The starting design is a 65-residue helical minibinder, modelled against a bacterial anhydrase.

Target sequence: MLYNLGERHVILRGEHFIAPGAAVIGSVDIGERASIWFNVVIRADNDAVIIGEESNIQDGSVLHVDDGYPIIIGRRVVIGHKVMLHSCTIGDGSLIGMNAVVLSGARIGKGCLIGANTLIPEKMEVPDGSLVLGSPGKVRRMLTDKEQQDILDGADHYVRKAALFREQLKPIV

Starting design: RDADESREEIKEQFRQMLEIGKPYGDPEEAEEIFEEFLEELDEVGDDDDALDELVVKFMIKLAQF

The predicted pose of the binder on its target:
């Protein structure tokens, strides 16, 4: 369900998929061919949430913002299942593994992999191309070109999956 | 760190991640991914670079789930 909140409006830039059971509230900007999956909560009641084109927010993830600290998600970003994002920036072509937590003021560069179940502390700066694991997260190494391409292929996979669901998902009545 | 202990910790972490992900996908596919992971983990032996590559490979697979 999409909700305006006073002067805070949801903006849809083009073709998209927003699953039943998702709640998208307030100043949320959704890029072309982006997808928001089941039971996702995006609450942009204090600042903006910007989601770049061909990015996906997978099932059960929660996105929330503080005043002055928007969420900015780049293009072709994969946000895994049950991710918690709070007032952070995620660069193009990055993957946030399932059940990860990214806290306020963190800045994740382009082409990064944040491993499943990783905690990114407040204000952590993650350089472009980093592999980050653990709780608290530590940069382990740089990703190879192949690993970065595999992440992009995963984002493309979700663009196709979103198109399938947009065409074929039907409620049983 | 003892290689056997590291492998057991990695196995447990991936098992926990599959359990978290199962409600969002096909449980049989999740078990197949874990079995494939275990086979490849046995093949890497003491090679730390191969272990790191394996971890990334399977994290990317889980993200497509």
């Amino acid at each position: 369900m999409l909700y305006n909140l006073g002067e805070r409006h949801v903006i849809l830039r083009g073709e998209h998929f927003i699953a039943p059971g998702a709640a998208v509230i307030g100043s949320v900007d959704i890029g072309e061919r982006a997808s928001i999956w089941f039971n996702v909560v995006i609450r942009a009641d204090n600042d903006a949430v910007i989601i770049g084109e061909e990015s996906n927010i997978q099932d059960g993830s929660v996105l929330h913002v503080d005043d002055g600290y928007p969420i900015i998600i780049g293009r072709r970003v994969v946000i895994g299942h049950k991710v918690m994002l709070h007032s952070c920036t995620i660069g193009d072509g990055s993957l946030i593994g399932m059940n990860a937590v990214v806290l306020s003021g963190a800045r994740i560069g382009k082409g990064c992999l944040i491993g499943a179940n990783t905690l990114i502390p407040e204000k952590m700066e993650v350089p472009d191309g980093s592999l980050v694991l653990g709780s608290p997260g530590k940069v382990r190494r740089m990703l190879t070109d192949k690993e970065q391409q595999d992440i992009l292929d995963g984002a493309d996979h979700y663009v196709r999956k979103a198109a399938l669901f947009r065409e074929q998902l039907k409620p049983i009545v | 760190r003892d290689a056997d202990e590291s492998r057991e910790e990695i196995k447990e972490q991936f098992r926990q991640m599959l359990e978290i992900g199962k409600p969002y996908g096909d449980p049989e596919e999740a078990e197949e991914i874990f079995e494939e992971f275990l086979e490849e983990l046995d093949e890497v032996g003491d090679d730390d670079d191969a272990l790191d590559e394996l971890v990334v490979k399977f994290m990317i697979k889980l993200a497509q789930f």

The binder rests on the target through its first and third helices. On helix 1, Met17 lies against the target's Met98 and Ala116, Ile20 against Lys82 and Asn99, and Tyr24 against Asp59, His81 and Lys82. On helix 3, Val56, Met59 and Ile60 cover a largely nonpolar patch that includes the target's Leu113, Leu131, Leu133 and Ile151. The binder's last residues, Ala63, Gln64 and Phe65, add backbone hydrogen bonds to the target's Gln58, Tyr158 and Lys161.

All structures and effects on binding here come from a prediction model, so they are presumably reasonable guesses, but none has been measured. Each mutant is compared with the parent sequence, the best design up to that point.

## Mutant 1: E36G

The binder's Glu36, on helix 2, has no lasting contact with the target. The predicted outcome of E36G for engagement of the target is essentially no change. Gly36 makes no contact either, which probably explains the indifference. The starting design remains the parent sequence.

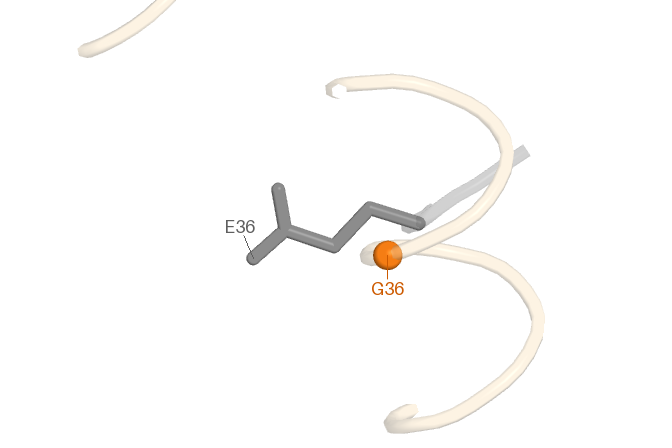
E36G, with no target residue near enough to draw; close-ups show the old side chain in gray, the new one in orange and target residues in blue. Throughout, dashed lines are the polar contacts of just the one model drawn; the text goes by what most predictions agree on, which may be fewer bonds.

## Mutant 2: Q13Y

Gln13, on the binder's helix 1, also lacks a consistent contact. The model says Q13Y strengthens the interface. Tyr13 hydrogen-bonds to the backbone of the target's Ala116, probably because its long, rigid side chain can deliver a hydroxyl that far. This mutant becomes the parent sequence.

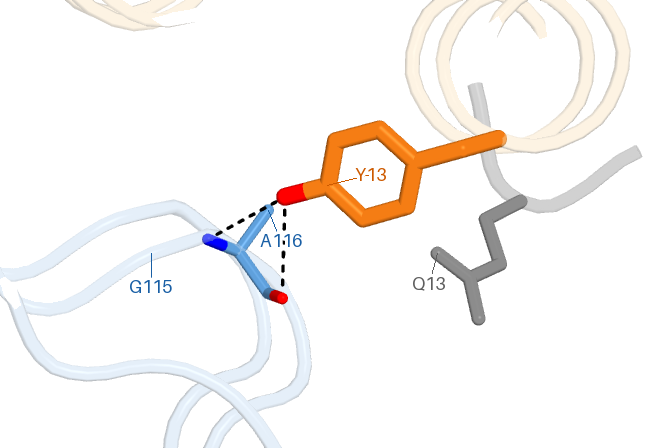
Q13Y beside the target's Gly115 and Ala116.

## Mutant 3: Y24F and V56I

The binder's Tyr24 touches the target's Asp59, His81 and Lys82, while Val56 touches Leu131 and Glu147. Upon Y24F and V56I, the complex is predicted to form less readily. Phe24 loses Lys82, and Ile56 adds Leu113. The missing hydroxyl or the extra bulk could be responsible, and this pair cannot separate them. Neither edit is kept.

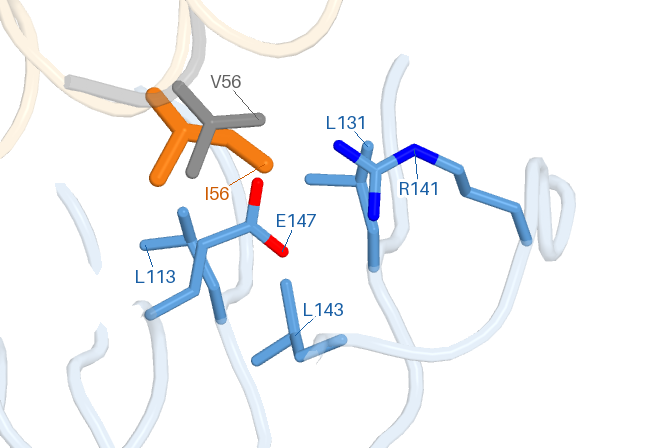
V56I among the target's Leu113, Leu131, Arg141, Leu143 and Glu147.

## Mutant 4: F65L

Phe65, the binder's last residue, hydrogen-bonds through its backbone to the target's Tyr158. The computed outcome of F65L is about the same engagement. Leu65 retains the bond, which plausibly has no need of an aromatic side chain. The parent sequence stands.

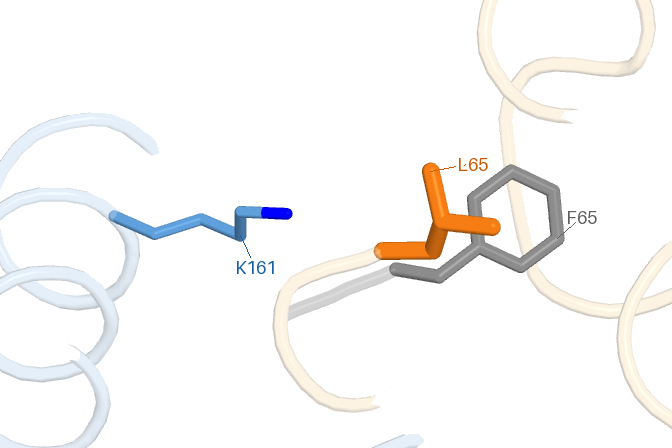
F65L near the target's Lys161.

## Mutant 5: Y24W, A63S and Q64R

The binder's Tyr24 lies against the target's Asp59, His81 and Lys82. Ala63 touches Leu95 and bonds through its backbone to Gln58, and Gln64 rests on Gly154. The model says Y24W, A63S and Q64R together weaken the interface.

Trp24 keeps the same neighbors. Arg64 adds hydrogen bonds with the target's Asp150 backbone and His157, and the binder's Ile60 reaches Leu113, but Ser63 loses the bond to Gln58. A polar serine beside leucine may be a poor fit, though no edit is isolated. Added hydrogen bonds do not guarantee a better design, and all three edits are dropped.

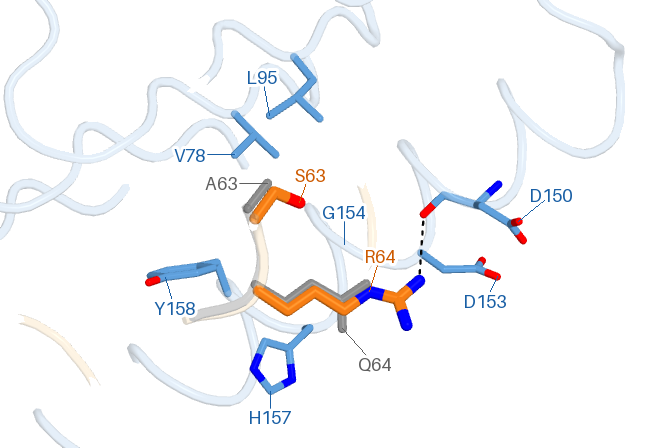
Q64R and A63S, with the target's Leu95, Asp150, Gly154 and His157 among their neighbors.

## Mutant 6: Y13T

The binder's Tyr13 hydrogen-bonds to the backbone of the target's Ala116. Upon Y13T, the modelled complex forms less readily. Thr13 only grazes the target's Asn117, and the binder's Met17 trades Asn117 for Met98. Threonine has a hydroxyl too, but seems too short to place it at Ala116. Tyr13 stays.

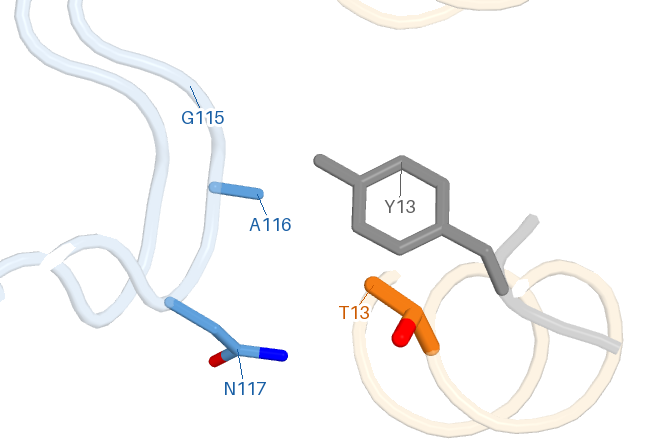
Y13T near the target's Gly115, Ala116 and Asn117.

## Mutant 7: Y13F, M17P and Q64N

In the parent sequence, Tyr13 bonds to the target's Ala116, Met17 touches Ala116 and Asn117, and Gln64 meets Gly154. The predicted outcome of Y13F, M17P and Q64N is a large loss of engagement.

Phe13 forms no hydrogen bond and just brushes the target's Leu133. Pro17 touches Met98 and Ala116, and Asn64 stays on Gly154. Proline lacks the backbone NH that a helix relies on, so distortion of helix 1 may compound the lost bond. The mutant is discarded.

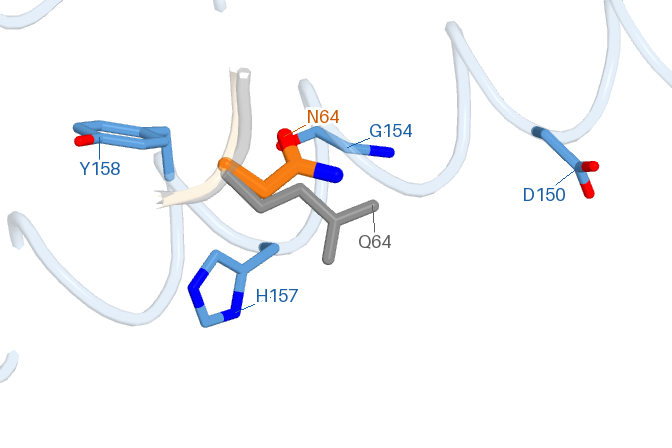
Q64N beside the target's Asp150, Gly154, His157 and Tyr158.

## Mutant 8: D52L, M59N and L62Y

On the binder's helix 3, Asp52 forms a salt bridge with the target's Arg141, Met59 lies against Leu113 and Leu133, and Leu62 skims Met98. The model says D52L, M59N and L62Y together strengthen the interface.

Leu52 lies along the target's Arg140 and Arg141, whose long side chains offer nonpolar surface as well as charge. Asn59 keeps Leu113 and hydrogen-bonds to the Ala116 backbone, and Tyr62 settles against Met98. The binder's Val55, Val56 and Ile60 gain Leu133, Leu143 and Leu113 respectively, while Met17 loses Asn117. Helix 3 appears to sit more snugly, but the credit belongs to the set. This is the new parent sequence.

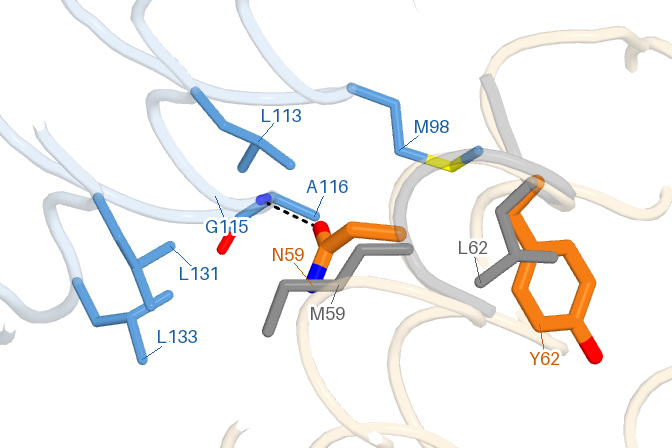
M59N and L62Y with the target's Met98, Leu113, Ala116 and Leu133 nearby.

## Mutant 9: P23Q and F65L

The binder's Pro23, in helix 1, has no persistent contact, while the Phe65 backbone now bonds to the target's Tyr158 and Lys161. Upon P23Q and F65L, the complex is expected to form more readily.

Gln23 makes no contact either, but the binder's Gln16 gains a hydrogen bond to the target's Asn117. The Leu65 backbone bonds to His81 and Tyr158. Since F65L alone was neutral, removing proline may be what helps, by letting helix 1 settle. That test used an earlier parent sequence, however, so the attribution is uncertain. Both edits are carried forward.

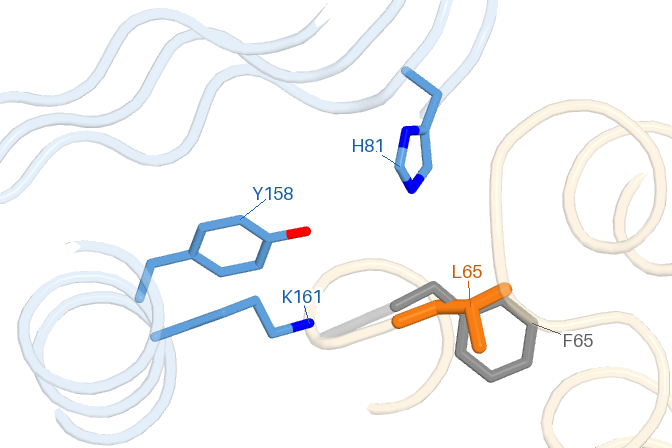
F65L beside the target's His81, Tyr158 and Lys161.

## Mutant 10: Y24F and L52I

The binder's Tyr24 contacts the target's Asp59, His81 and Lys82, and Leu52 contacts Leu131, Arg140 and Arg141. The modelled outcome of Y24F and L52I is little change in engagement. Phe24 retains all three partners, while Ile52 meets its three only lightly, suggesting that close contact there is not essential. Neither edit is adopted.

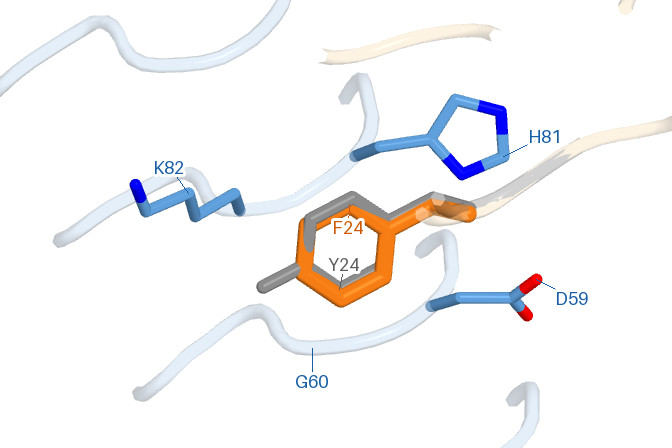
Y24F beside the target's Asp59, Gly60, His81 and Lys82.

## Mutant 11: Y24F

The binder's Tyr24, still against the target's Asp59, His81 and Lys82, is now edited alone. The model says Y24F leaves the interface intact. Phe24 holds the same contacts, so the ring seems sufficient without its hydroxyl. This casts suspicion on V56I in mutant 3, although the background has changed since. The parent sequence keeps Tyr24.

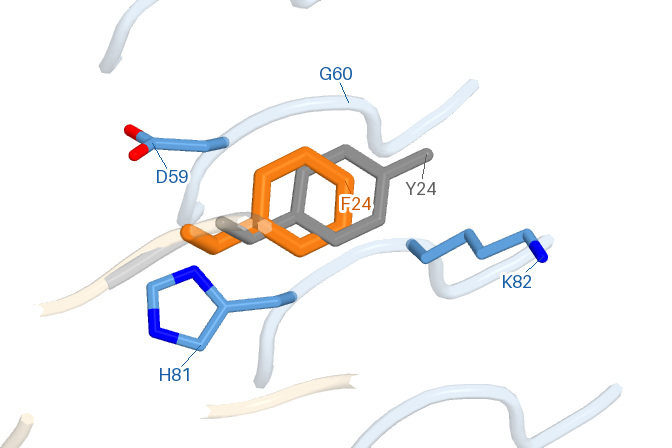
Y24F with the target's Asp59, Gly60, His81 and Lys82.

## Mutant 12: Q16N, A63L and L65Q

The binder's Gln16 hydrogen-bonds to the target's Asn117. Ala63 touches Leu95 and bonds through its backbone to Gln58, while the Leu65 backbone bonds to His81 and Tyr158. Upon Q16N, A63L and L65Q, the complex is predicted to form far less readily.

The shorter Asn16 hardly reaches Asn117. Leu63 contacts the target's Gly80, Leu95 and Met98 but loses the Gln58 bond, and Gln65 swaps both backbone partners for Lys161. The binder's Gln64 also leaves Gly154. A bulky residue at 63 may push the binder's end out of place, though any of the edits could contribute. None is kept.

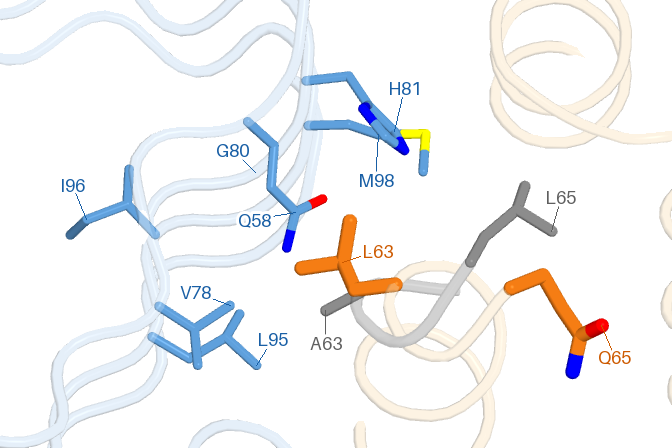
A63L and L65Q among target residues including Gln58, Gly80, His81, Leu95 and Met98.

## Mutant 13: Y13F, I20K and Y62E

The binder's Tyr13 both touches and bonds to the target's Ala116, Ile20 lies against Met98 and Asn99, and Tyr62 against Met98. The computed outcome of Y13F, I20K and Y62E is a steep drop in engagement.

Phe13 touches Ala116 and Asn117 without a hydrogen bond. Lys20 brings positive charge close to the target's Lys82, and Glu62 sets a charged side chain against nonpolar Met98. The binder's Gln16 loses its bond to Asn117, and Leu65 exchanges His81 for Lys161. Repulsion and lost bonds probably add up. The parent sequence is unchanged.

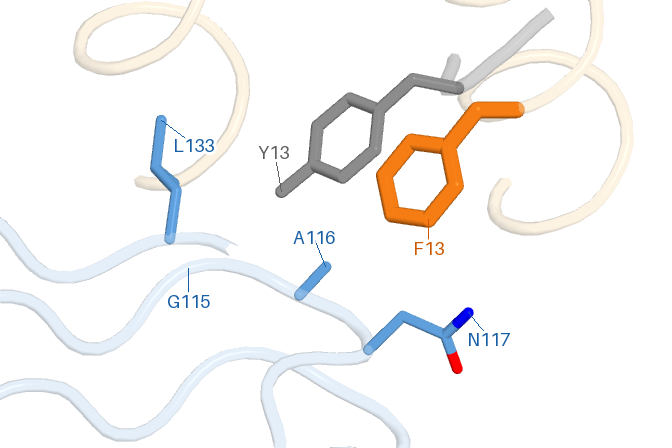
Y13F near the target's Gly115, Ala116, Asn117 and Leu133.

## Mutant 14: Y13F

This edit removes only the hydroxyl of the binder's Tyr13, the residue that touches the target's Ala116 and bonds to its backbone. The model says Y13F weakens the interface. Phe13 still touches Ala116, so the missing hydrogen bond is the likely cause. The larger losses in mutants 7 and 13 suggest that their other edits also did harm. Tyr13 is retained.

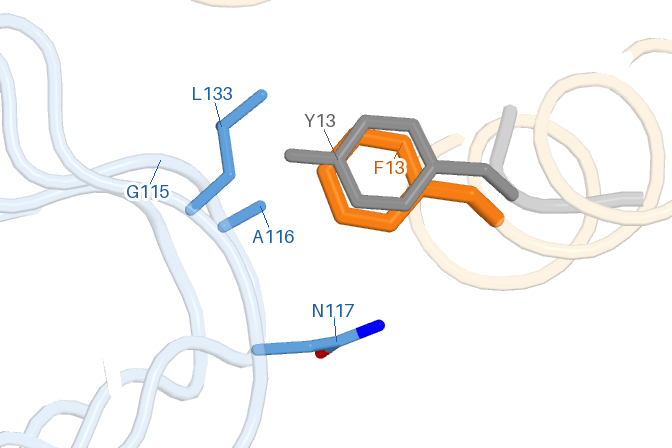
Y13F with the target's Gly115, Ala116, Asn117 and Leu133.

## Mutant 15: K11R and G21M

On the binder's helix 1, Lys11 has no regular contact and Gly21 only brushes the target's Met98. Upon K11R and G21M, the modelled complex forms about as readily. Arg11 also lacks a partner, while Met21 reaches the target's His81 and Met98, and the binder's Leu65 adds a backbone bond to Lys161. The contacts do not explain why these additions bring no gain. The edits are set aside.

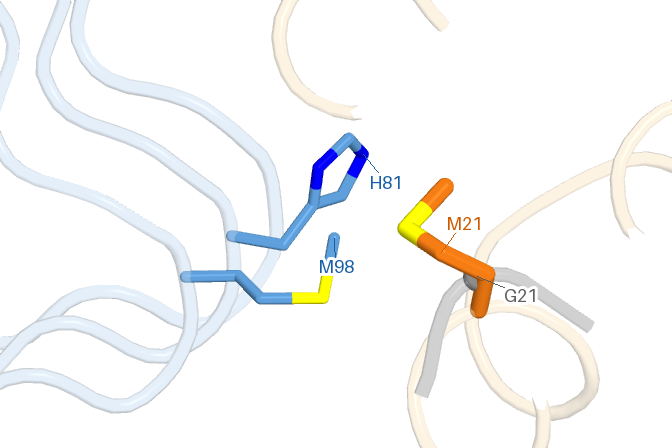
G21M beside the target's His81 and Met98.

## Mutant 16: Y13A and Q64T

The binder's Tyr13 bonds to the target's Ala116, while Gln64 rests on Gly154 and bonds through its backbone to His157 and Lys161. The predicted outcome of Y13A and Q64T is a loss of engagement. Ala13 makes only glancing contact with Asn117, and Thr64 retains just the His157 bond. Losing tyrosine could suffice, as earlier mutants suggest, so the cost of Q64T is unknown. Both are dropped.

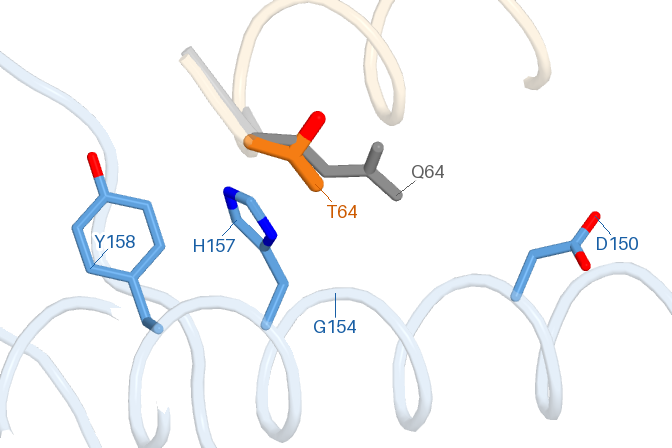
Q64T near the target's Asp150, Gly154, His157 and Tyr158.

## Mutant 17: G21M and D48A

The binder's Gly21 lightly touches the target's Met98, and Asp48, on helix 3, has no stable contact. The model says G21M and D48A leave the interface about as strong. Met21 again meets the target's His81 and Met98, Ala48 has no partner, and the binder's Leu65 bonds to Lys161 in place of His81. Position 21 seems to have room for methionine without needing it. The parent sequence stays.

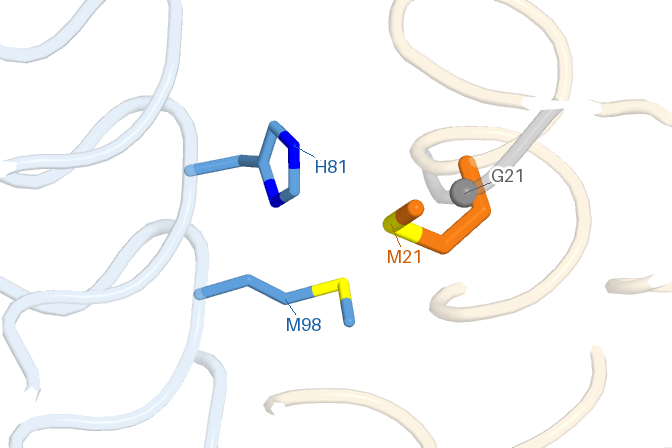
G21M with the target's His81 and Met98.

## What the predictions favor

The best design is mutant 9, carrying Q13Y, P23Q, D52L, M59N, L62Y and F65L. It is predicted to engage the target far better than the starting design, and its interface is modelled with confidence.

Final design: RDADESREEIKEYFRQMLEIGKQYGDPEEAEEIFEEFLEELDEVGDDDDALLELVVKFNIKYAQL

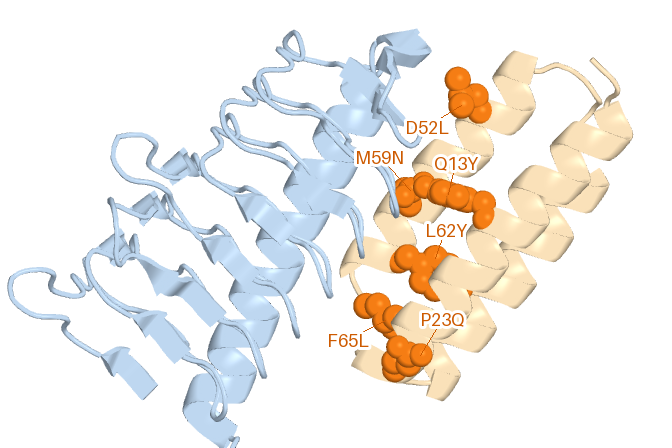
The final complex, with the target in pale blue, the binder in pale orange and the side chains that differ from the start as orange spheres.

The predictions most clearly favor tyrosine at binder position 13, long enough to hydrogen-bond to the target's Ala116 backbone. Asn59 bonds to the same target residue and Gln16 to neighboring Asn117, though neither is tested alone. Nearby, the favored design sets Met17, Ile20 and Tyr62, all large and uncharged, against the target's Met98. At binder position 24, either tyrosine or phenylalanine serves against Asp59, His81 and Lys82.

On helix 3, the favored design has leucine at 52, where isoleucine appears tolerated, and nonpolar Val55, Val56 and Ile60 over the target's leucine-rich patch. A small Ala63, followed by Gln64 and Leu65, lets the binder's backbone bond to the target's Gln58, His81, Tyr158, His157 and Lys161.

The predictions argue against shortening Tyr13 or removing its hydroxyl. More tentatively, because the evidence comes from combined edits, they disfavor proline in helix 1, extra bulk at 56, serine or leucine at 63, positive charge at 20 near the target's Lys82, and negative charge at 62 against its Met98.